# Nanobody mutations at a helical site on an ANTAR domain-containing protein

The target is an ANTAR domain-containing protein from *Micromonospora*, and the sequence used may represent a single domain of it. Its binding site is a helical surface where alanine, valine and leucine lie alongside serines and a few charged residues.

Target sequence: MESGRPIDGAPPRVDCRRVARCLRSMSLFAEGAAAMALALGREDAVSCAVVLSAVLRSAAEVVEGPLRP

The binder is a 123-residue nanobody (VHH), with three variable loops, CDR1 to CDR3, carried on a framework.

Starting binder sequence: DVQLVESGGGLVQPGGSLRLSCAASGFTFSNYLMSWFRQAPGKEREFIGAISPSGASTYYADSEKGRFTISRDNSKNTLYLQMNSLRPEDTAVYYCAAVDMRLYDPPRRKLYWGQGTLVTVSS

A model of the two together, with the target as the first chain:
Amino acid sequence: MESGRPIDGAPPRVDCRRVARCLRSMSLFAEGAAAMALALGREDAVSCAVVLSAVLRSAAEVVEGPLRP
Amino acid sequence: DVQLVESGGGLVQPGGSLRLSCAASGFTFSNYLMSWFRQAPGKEREFIGAISPSGASTYYADSEKGRFTISRDNSKNTLYLQMNSLRPEDTAVYYCAAVDMRLYDPPRRKLYWGQGTLVTVSS
Repeated sequence: MESGRPIDGAPPRVDCRRVARCLRSMSLFAEGAAAMALALGREDAVSCAVVLSAVLRSAAEVVEGPLRP
Repeated sequence: DVQLVESGGGLVQPGGSLRLSCAASGFTFSNYLMSWFRQAPGKEREFIGAISPSGASTYYADSEKGRFTISRDNSKNTLYLQMNSLRPEDTAVYYCAAVDMRLYDPPRRKLYWGQGTLVTVSS
């Protein structure tokens, strides 16, 4: 049924950099949310926003960082 | 081991300027969002502003627009607050705060406070 069509499992490197930039932008918004939560005296929301920002930043590093063979 | 020590407070005349410092130790300063608050006698603690870990973004309370400037020097592990055009209403204890922006074990404390420095604006 799928004869003659090779399957390329590797995404383009440009796409990974675009995803990483998006993740970093989202992380910056979450950082702003942490500052806003702090301003409102909502320490529980500060913690949530910090975790979100850090997860997004780490995900961006993973997507853009080490190469795969 | 986290320590935040504010300094630079004192007595200043109305219309004067003052620069506060917050010296940080016991942690990697550049991983922290830093903030200034103040508390006047009989009032709730009030947010002044915050600055991102890198220093690239600053956030100010609307009420402090234009008179106060937050900055940081990550090479000196120090946060600054420049206050201009001071008024008697600015009399308060000023506090720095630090928010740990790292992804670590979730139970770890994320928010630390300094002990404060008193600023008195009076003739």

Numbering is sequential along each chain and follows no antibody scheme. All structures and outcomes are computed rather than measured, so every effect on binding should be read as a prediction. Each step tests one mutation against the current lead, which is initially the starting design.

## Step 1: Asp100Ile

With Asp100Ile in CDR3, predicted binding deteriorates versus the current lead. The aspartate only grazes target Val50, and the isoleucine variant cannot be placed reliably on the target. So marginal a contact does not explain the loss, although the aspartate may help to shape the loop. Asp100 stays.

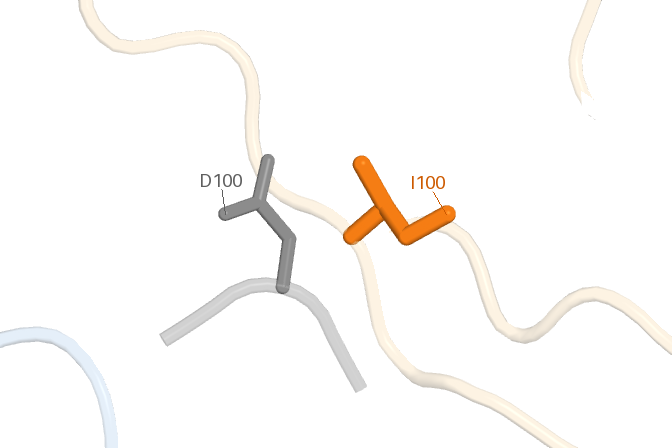
Asp100Ile laid onto the earlier design's pose, with the old side chain gray and the new one orange; target residues, blue in close-ups, are too distant to be drawn here. In every panel, a dashed line is a polar contact in that particular model; some don't hold up in repeat predictions, and the text doesn't count them.

## Step 2: Tyr59Val

The expected effect of Tyr59Val, in CDR2, is to weaken binding. The tyrosine lies against target Gly32 and Ala35, whose small size lets a flat ring approach the helix closely. Valine is probably too short to cover this patch, though the variant's binding geometry is uncertain. Tyr59 is retained.

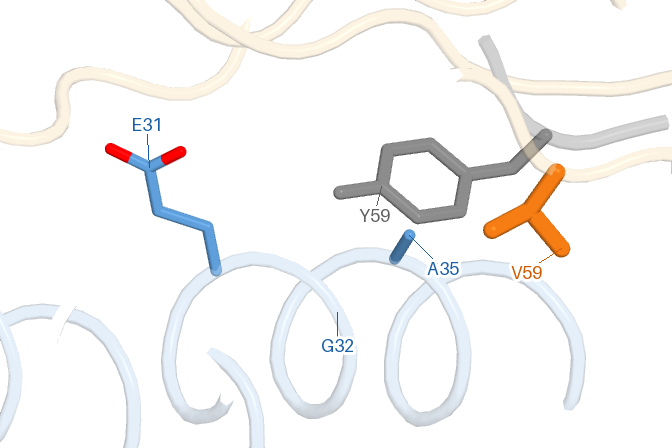
Tyr59Val with target Glu31, Gly32 and Ala35.

## Step 3: Met101Ile

In terms of modelled binding, Met101Ile is a setback from the current lead. This CDR3 methionine rests against target Glu31 and Val50, while its backbone forms a hydrogen bond to target Arg57. No dependable arrangement emerges for the isoleucine variant, whose shorter, branched side chain may fit poorly where a flexible one lay. The mutation is dropped.

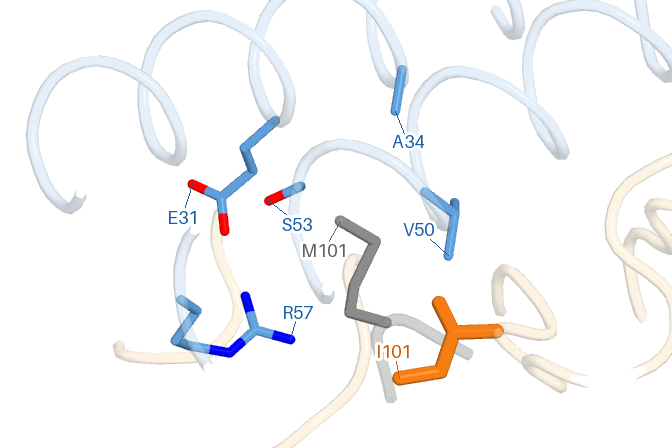
Met101Ile laid onto the earlier design's pose, with target Glu31, Ala34, Val50, Ser53 and Arg57.

## Step 4: Ser52Pro

Following Ser52Pro in CDR2, predicted affinity is maintained at about the level of the current lead. Serine only brushes target Glu31, whereas proline settles against it. Binder Pro53 also gains contact with that glutamate, and binder Leu33 with target Ala34 and Ala35. The added packing brings no evident benefit, so Ser52 remains.

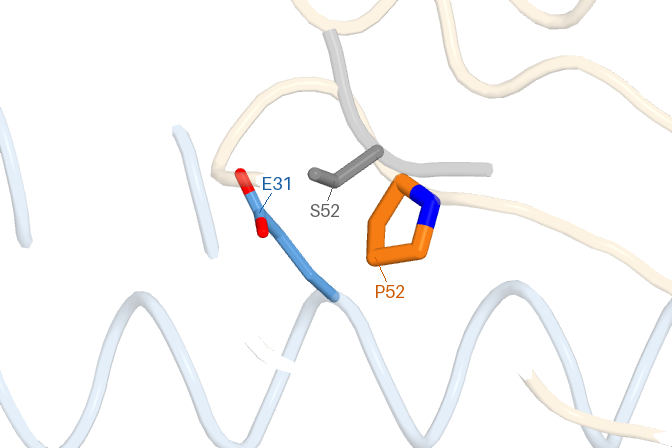
Ser52Pro with target Glu31.

## Step 5: Arg109Val

Judged against the current lead, Arg109Val confers greatly improved predicted binding. The CDR3 arginine has no persistent partner on the target, while valine fits against target Ser47 and Val50. A compact nonpolar group probably suits this uncharged patch better than a long, charged one that is costly to bury.

The wider interface also shifts. Binder Phe47 gains contact with target Leu38 and binder Pro53 with target Glu31, while binder Arg102 approaches the like-charged target Arg57. Binder Val99, Leu103 and Leu111 lose their packing against target Val46, Ala54 and Glu43, respectively. The gain may therefore reflect a reseating of the binder as well as the local fit. Val109 is carried forward.

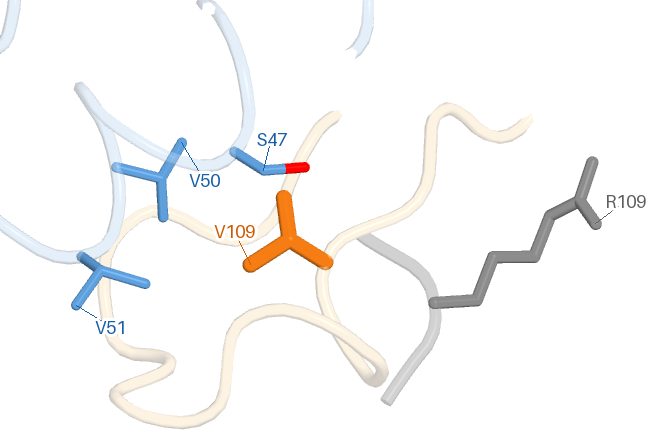
Arg109Val with target Ser47, Val50 and Val51.

## Step 6: Val99Leu

With Val99Leu in place, the nanobody is expected to bind better than the current lead. Valine at this CDR3 position now only just reaches target Val46 and Val50, whereas leucine sits firmly against both. Its extra carbon plausibly closes a gap between hydrophobic surfaces. Although binder Phe37 loses its contact with target Leu38, Leu99 joins Val109 in the current lead.

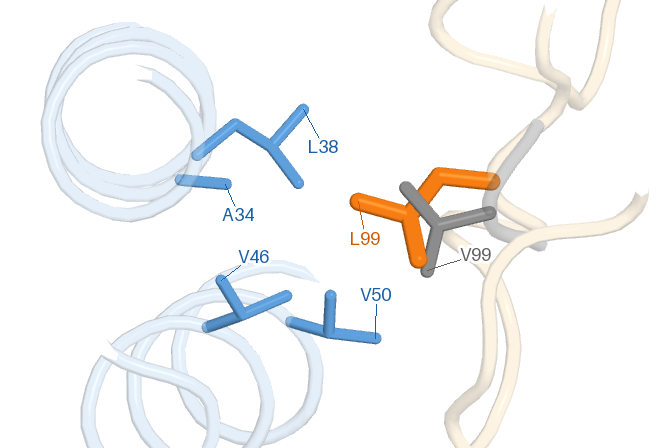
Val99Leu with target Ala34, Leu38, Val46 and Val50.

## Step 7: Pro107Ser

With Pro107Ser in CDR3, computed binding improves over the current lead. Neither residue makes lasting contact with the target, so the contacts do not explain the gain. Removing one of two consecutive prolines might let the loop settle more comfortably. Ser107 is carried forward with Leu99 and Val109.

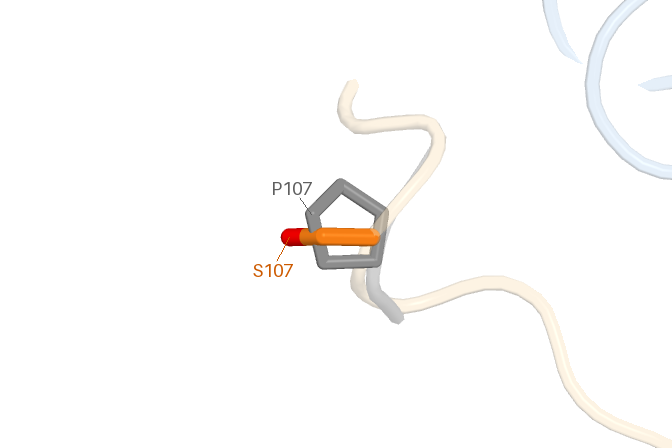
Pro107Ser, with no target residue near enough to be drawn.

## Step 8: Pro106Gly

The predicted effect of Pro106Gly, also in CDR3, is to weaken binding sharply. Proline presses against target Val51, a contact that glycine does not keep. Binder Tyr104 also loses its packing against target Ala54 and Val55 and its hydrogen bond to target Ser58, while binder Leu103 gains contact with target Val50. The rigid proline seems both to touch the target and to hold the nearby tyrosine in position. Pro106 stays.

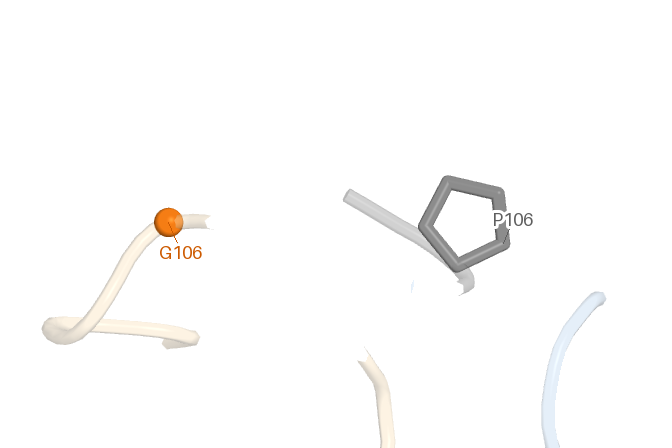
Pro106Gly, with the old binder laid onto the new pose and no target residue close enough to be drawn.

## Step 9: Met101Leu

In terms of predicted binding, Met101Leu falls behind the current lead. Leucine preserves this CDR3 position's packing against target Glu31 and Val50 and its backbone hydrogen bond to target Arg57, so no missing contact accounts for the decline. Together with Met101Ile, the result suggests that slender, unbranched methionine fits better than branched residues of similar size. Met101 is kept.

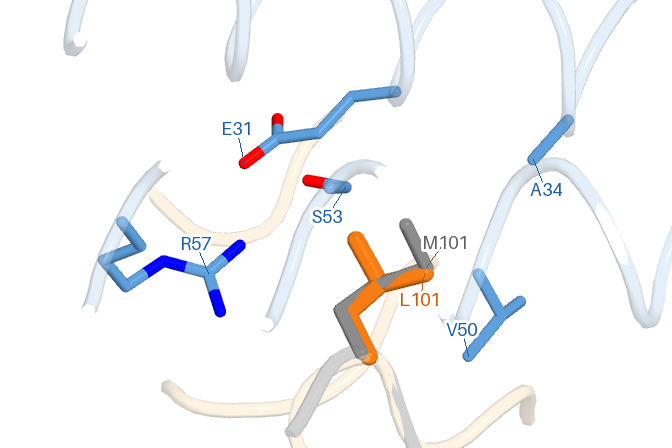
Met101Leu with target Glu31, Ala34, Val50, Ser53 and Arg57.

## Step 10: Leu103Thr

Following Leu103Thr in CDR3, modelled affinity decreases relative to the current lead. Both side chains merely skim target Val50, Val51 and Ala54, leaving the cause unclear. The larger, nonpolar leucine may shield this hydrophobic stretch better, or may support its own loop. The mutation is not adopted.

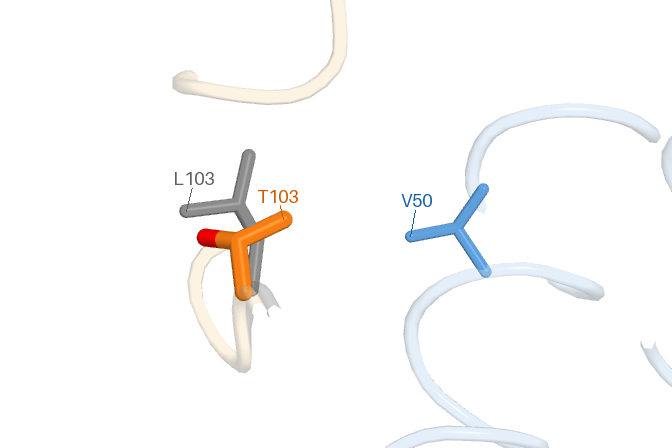
Leu103Thr with target Val50.

## Step 11: Leu33Phe

Judged against the current lead, Leu33Phe in CDR1 confers greatly diminished predicted binding. Leucine lightly touches target Glu31, Ala35 and Leu38, and phenylalanine engages them more fully. Binder Phe37 regains target Leu38, but binder Pro53 loses target Glu31, and the charges of binder Arg102 and target Arg57 move apart. The bulky ring may lever the binder out of its preferred seating, even as local contact grows. Leu33 remains.

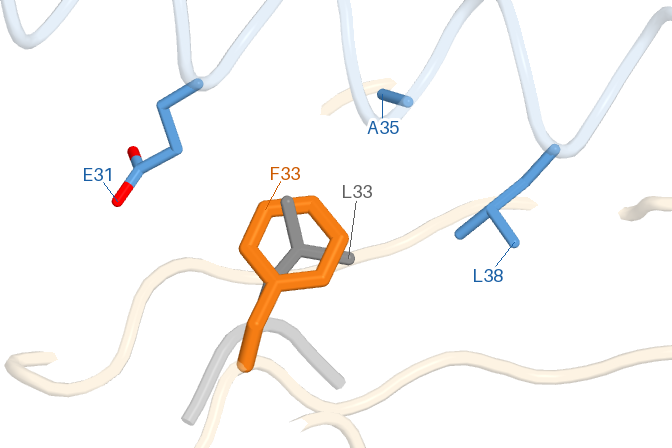
Leu33Phe with target Glu31, Ala35 and Leu38.

## Step 12: Asp100Met

With Asp100Met in place, the nanobody is expected to bind far worse than the current lead. The aspartate still makes only glancing contact with target Val50, and the methionine variant has no well-defined position on the target. Both a branched and a flexible hydrophobic replacement fare poorly, which suggests that CDR3 relies on a small polar or charged residue here for its conformation. Asp100 is again retained.

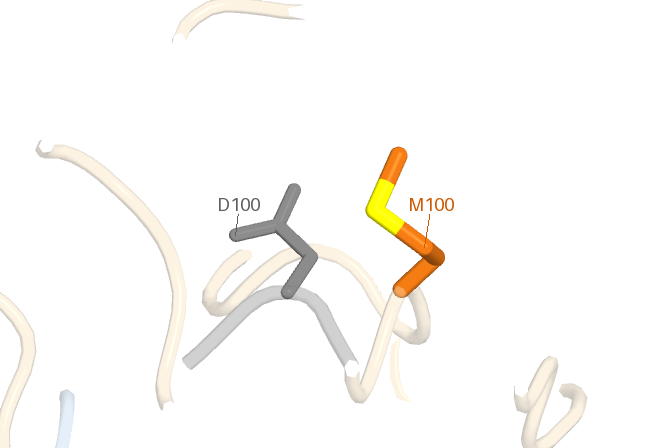
Asp100Met, with no target residue within drawing range.

## Step 13: Arg102Gln

With Arg102Gln in CDR3, predicted binding holds roughly steady versus the current lead. The arginine lies against target Arg57, providing packing but bringing positive charges together. Neutral glutamine only brushes target Ala54 and Arg57. Relief of repulsion and loss of packing may approximately cancel, and Arg102 stays.

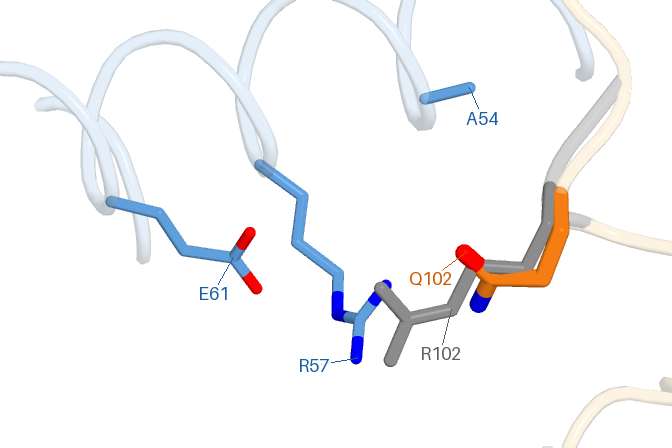
Arg102Gln with target Ala54, Arg57 and Glu61.

## Step 14: Ser35Met

The modelled effect of Ser35Met, in CDR1, is to weaken binding severely. The serine is just within reach of target Leu38, and the methionine variant yields no trustworthy complex. A hydrophobic partner for leucine is chemically reasonable, but this position may lack room for a long side chain. Ser35 is kept.

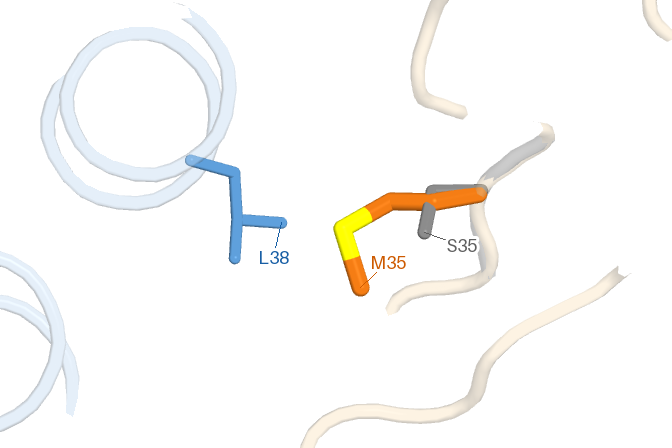
Ser35Met laid onto the earlier design's pose, with target Leu38.

## Step 15: Val109Trp

In terms of computed binding, Val109Trp is a major setback from the current lead. The CDR3 valine nestles against target Ser47 and Val50, whereas the tryptophan variant cannot be positioned with confidence. Valine far outperforms both arginine and tryptophan, suggesting that compactness matters here and that hydrophobicity alone is insufficient. Val109 remains.

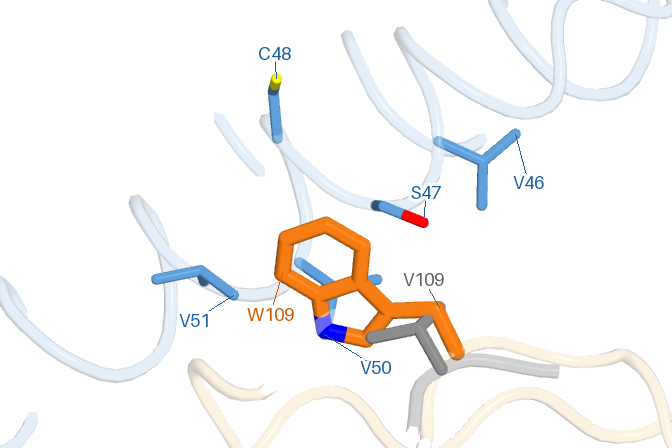
Val109Trp laid onto the earlier design's pose, with target Val46, Ser47, Cys48, Val50 and Val51.

## Step 16: Tyr104Phe

Following Tyr104Phe in CDR3, predicted affinity is essentially maintained relative to the current lead. Both rings lie against target Ala54, Val55 and Ser58, but phenylalanine lacks the hydroxyl group and loses the hydrogen bond to Ser58. Ring packing therefore appears to supply most of this position's contribution. With no gain from the exchange, Tyr104 stays.

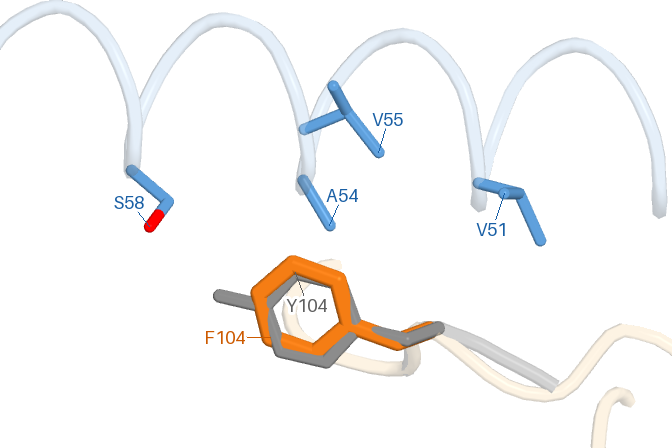
Tyr104Phe with target Val51, Ala54, Val55 and Ser58.

## The design with Val99Leu, Pro107Ser and Arg109Val

The best design in the series carries Val99Leu, Pro107Ser and Arg109Val, all in CDR3. It is predicted to bind far better than the starting design, and its interface is modelled with confidence.

Final binder sequence: DVQLVESGGGLVQPGGSLRLSCAASGFTFSNYLMSWFRQAPGKEREFIGAISPSGASTYYADSEKGRFTISRDNSKNTLYLQMNSLRPEDTAVYYCAALDMRLYDPSRVKLYWGQGTLVTVSS

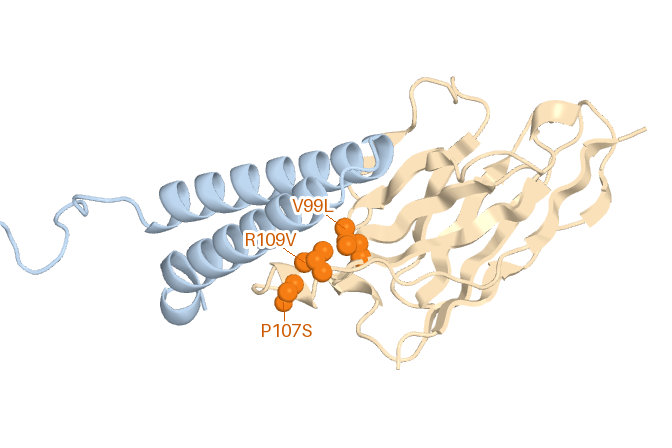
The whole final complex, with the target pale blue, the binder pale orange and the side chains that differ from the start as orange spheres.

## What this target wants from a binder

The predictions favor nonpolar side chains sized closely to the helical surface, mostly presented by CDR3. Around target Val50, they favor leucine at binder position 99 for reach, unbranched methionine at 101 and compact valine at 109. Binder Pro106 covers target Val51, and an aromatic ring at 104, either tyrosine or phenylalanine, covers target Ala54, Val55 and Ser58.

Elsewhere, the ring of binder Tyr59 is preferred to valine over target Gly32 and Ala35. Binder Pro53 meets target Glu31, and framework Phe47 and Leu111 meet target Leu38, though no step varies these positions. Among binder residues with little direct contact, the predictions favor Ser35, Asp100, Leu103 and Ser107. They tolerate proline at 52 and glutamine at 102.

The changes to avoid, on these predictions, are added bulk at binder positions 33, 35 and 109, branching at 101, hydrophobic replacement of Asp100, threonine at 103 and glycine at 106. More contact with this target does not by itself mean stronger predicted binding.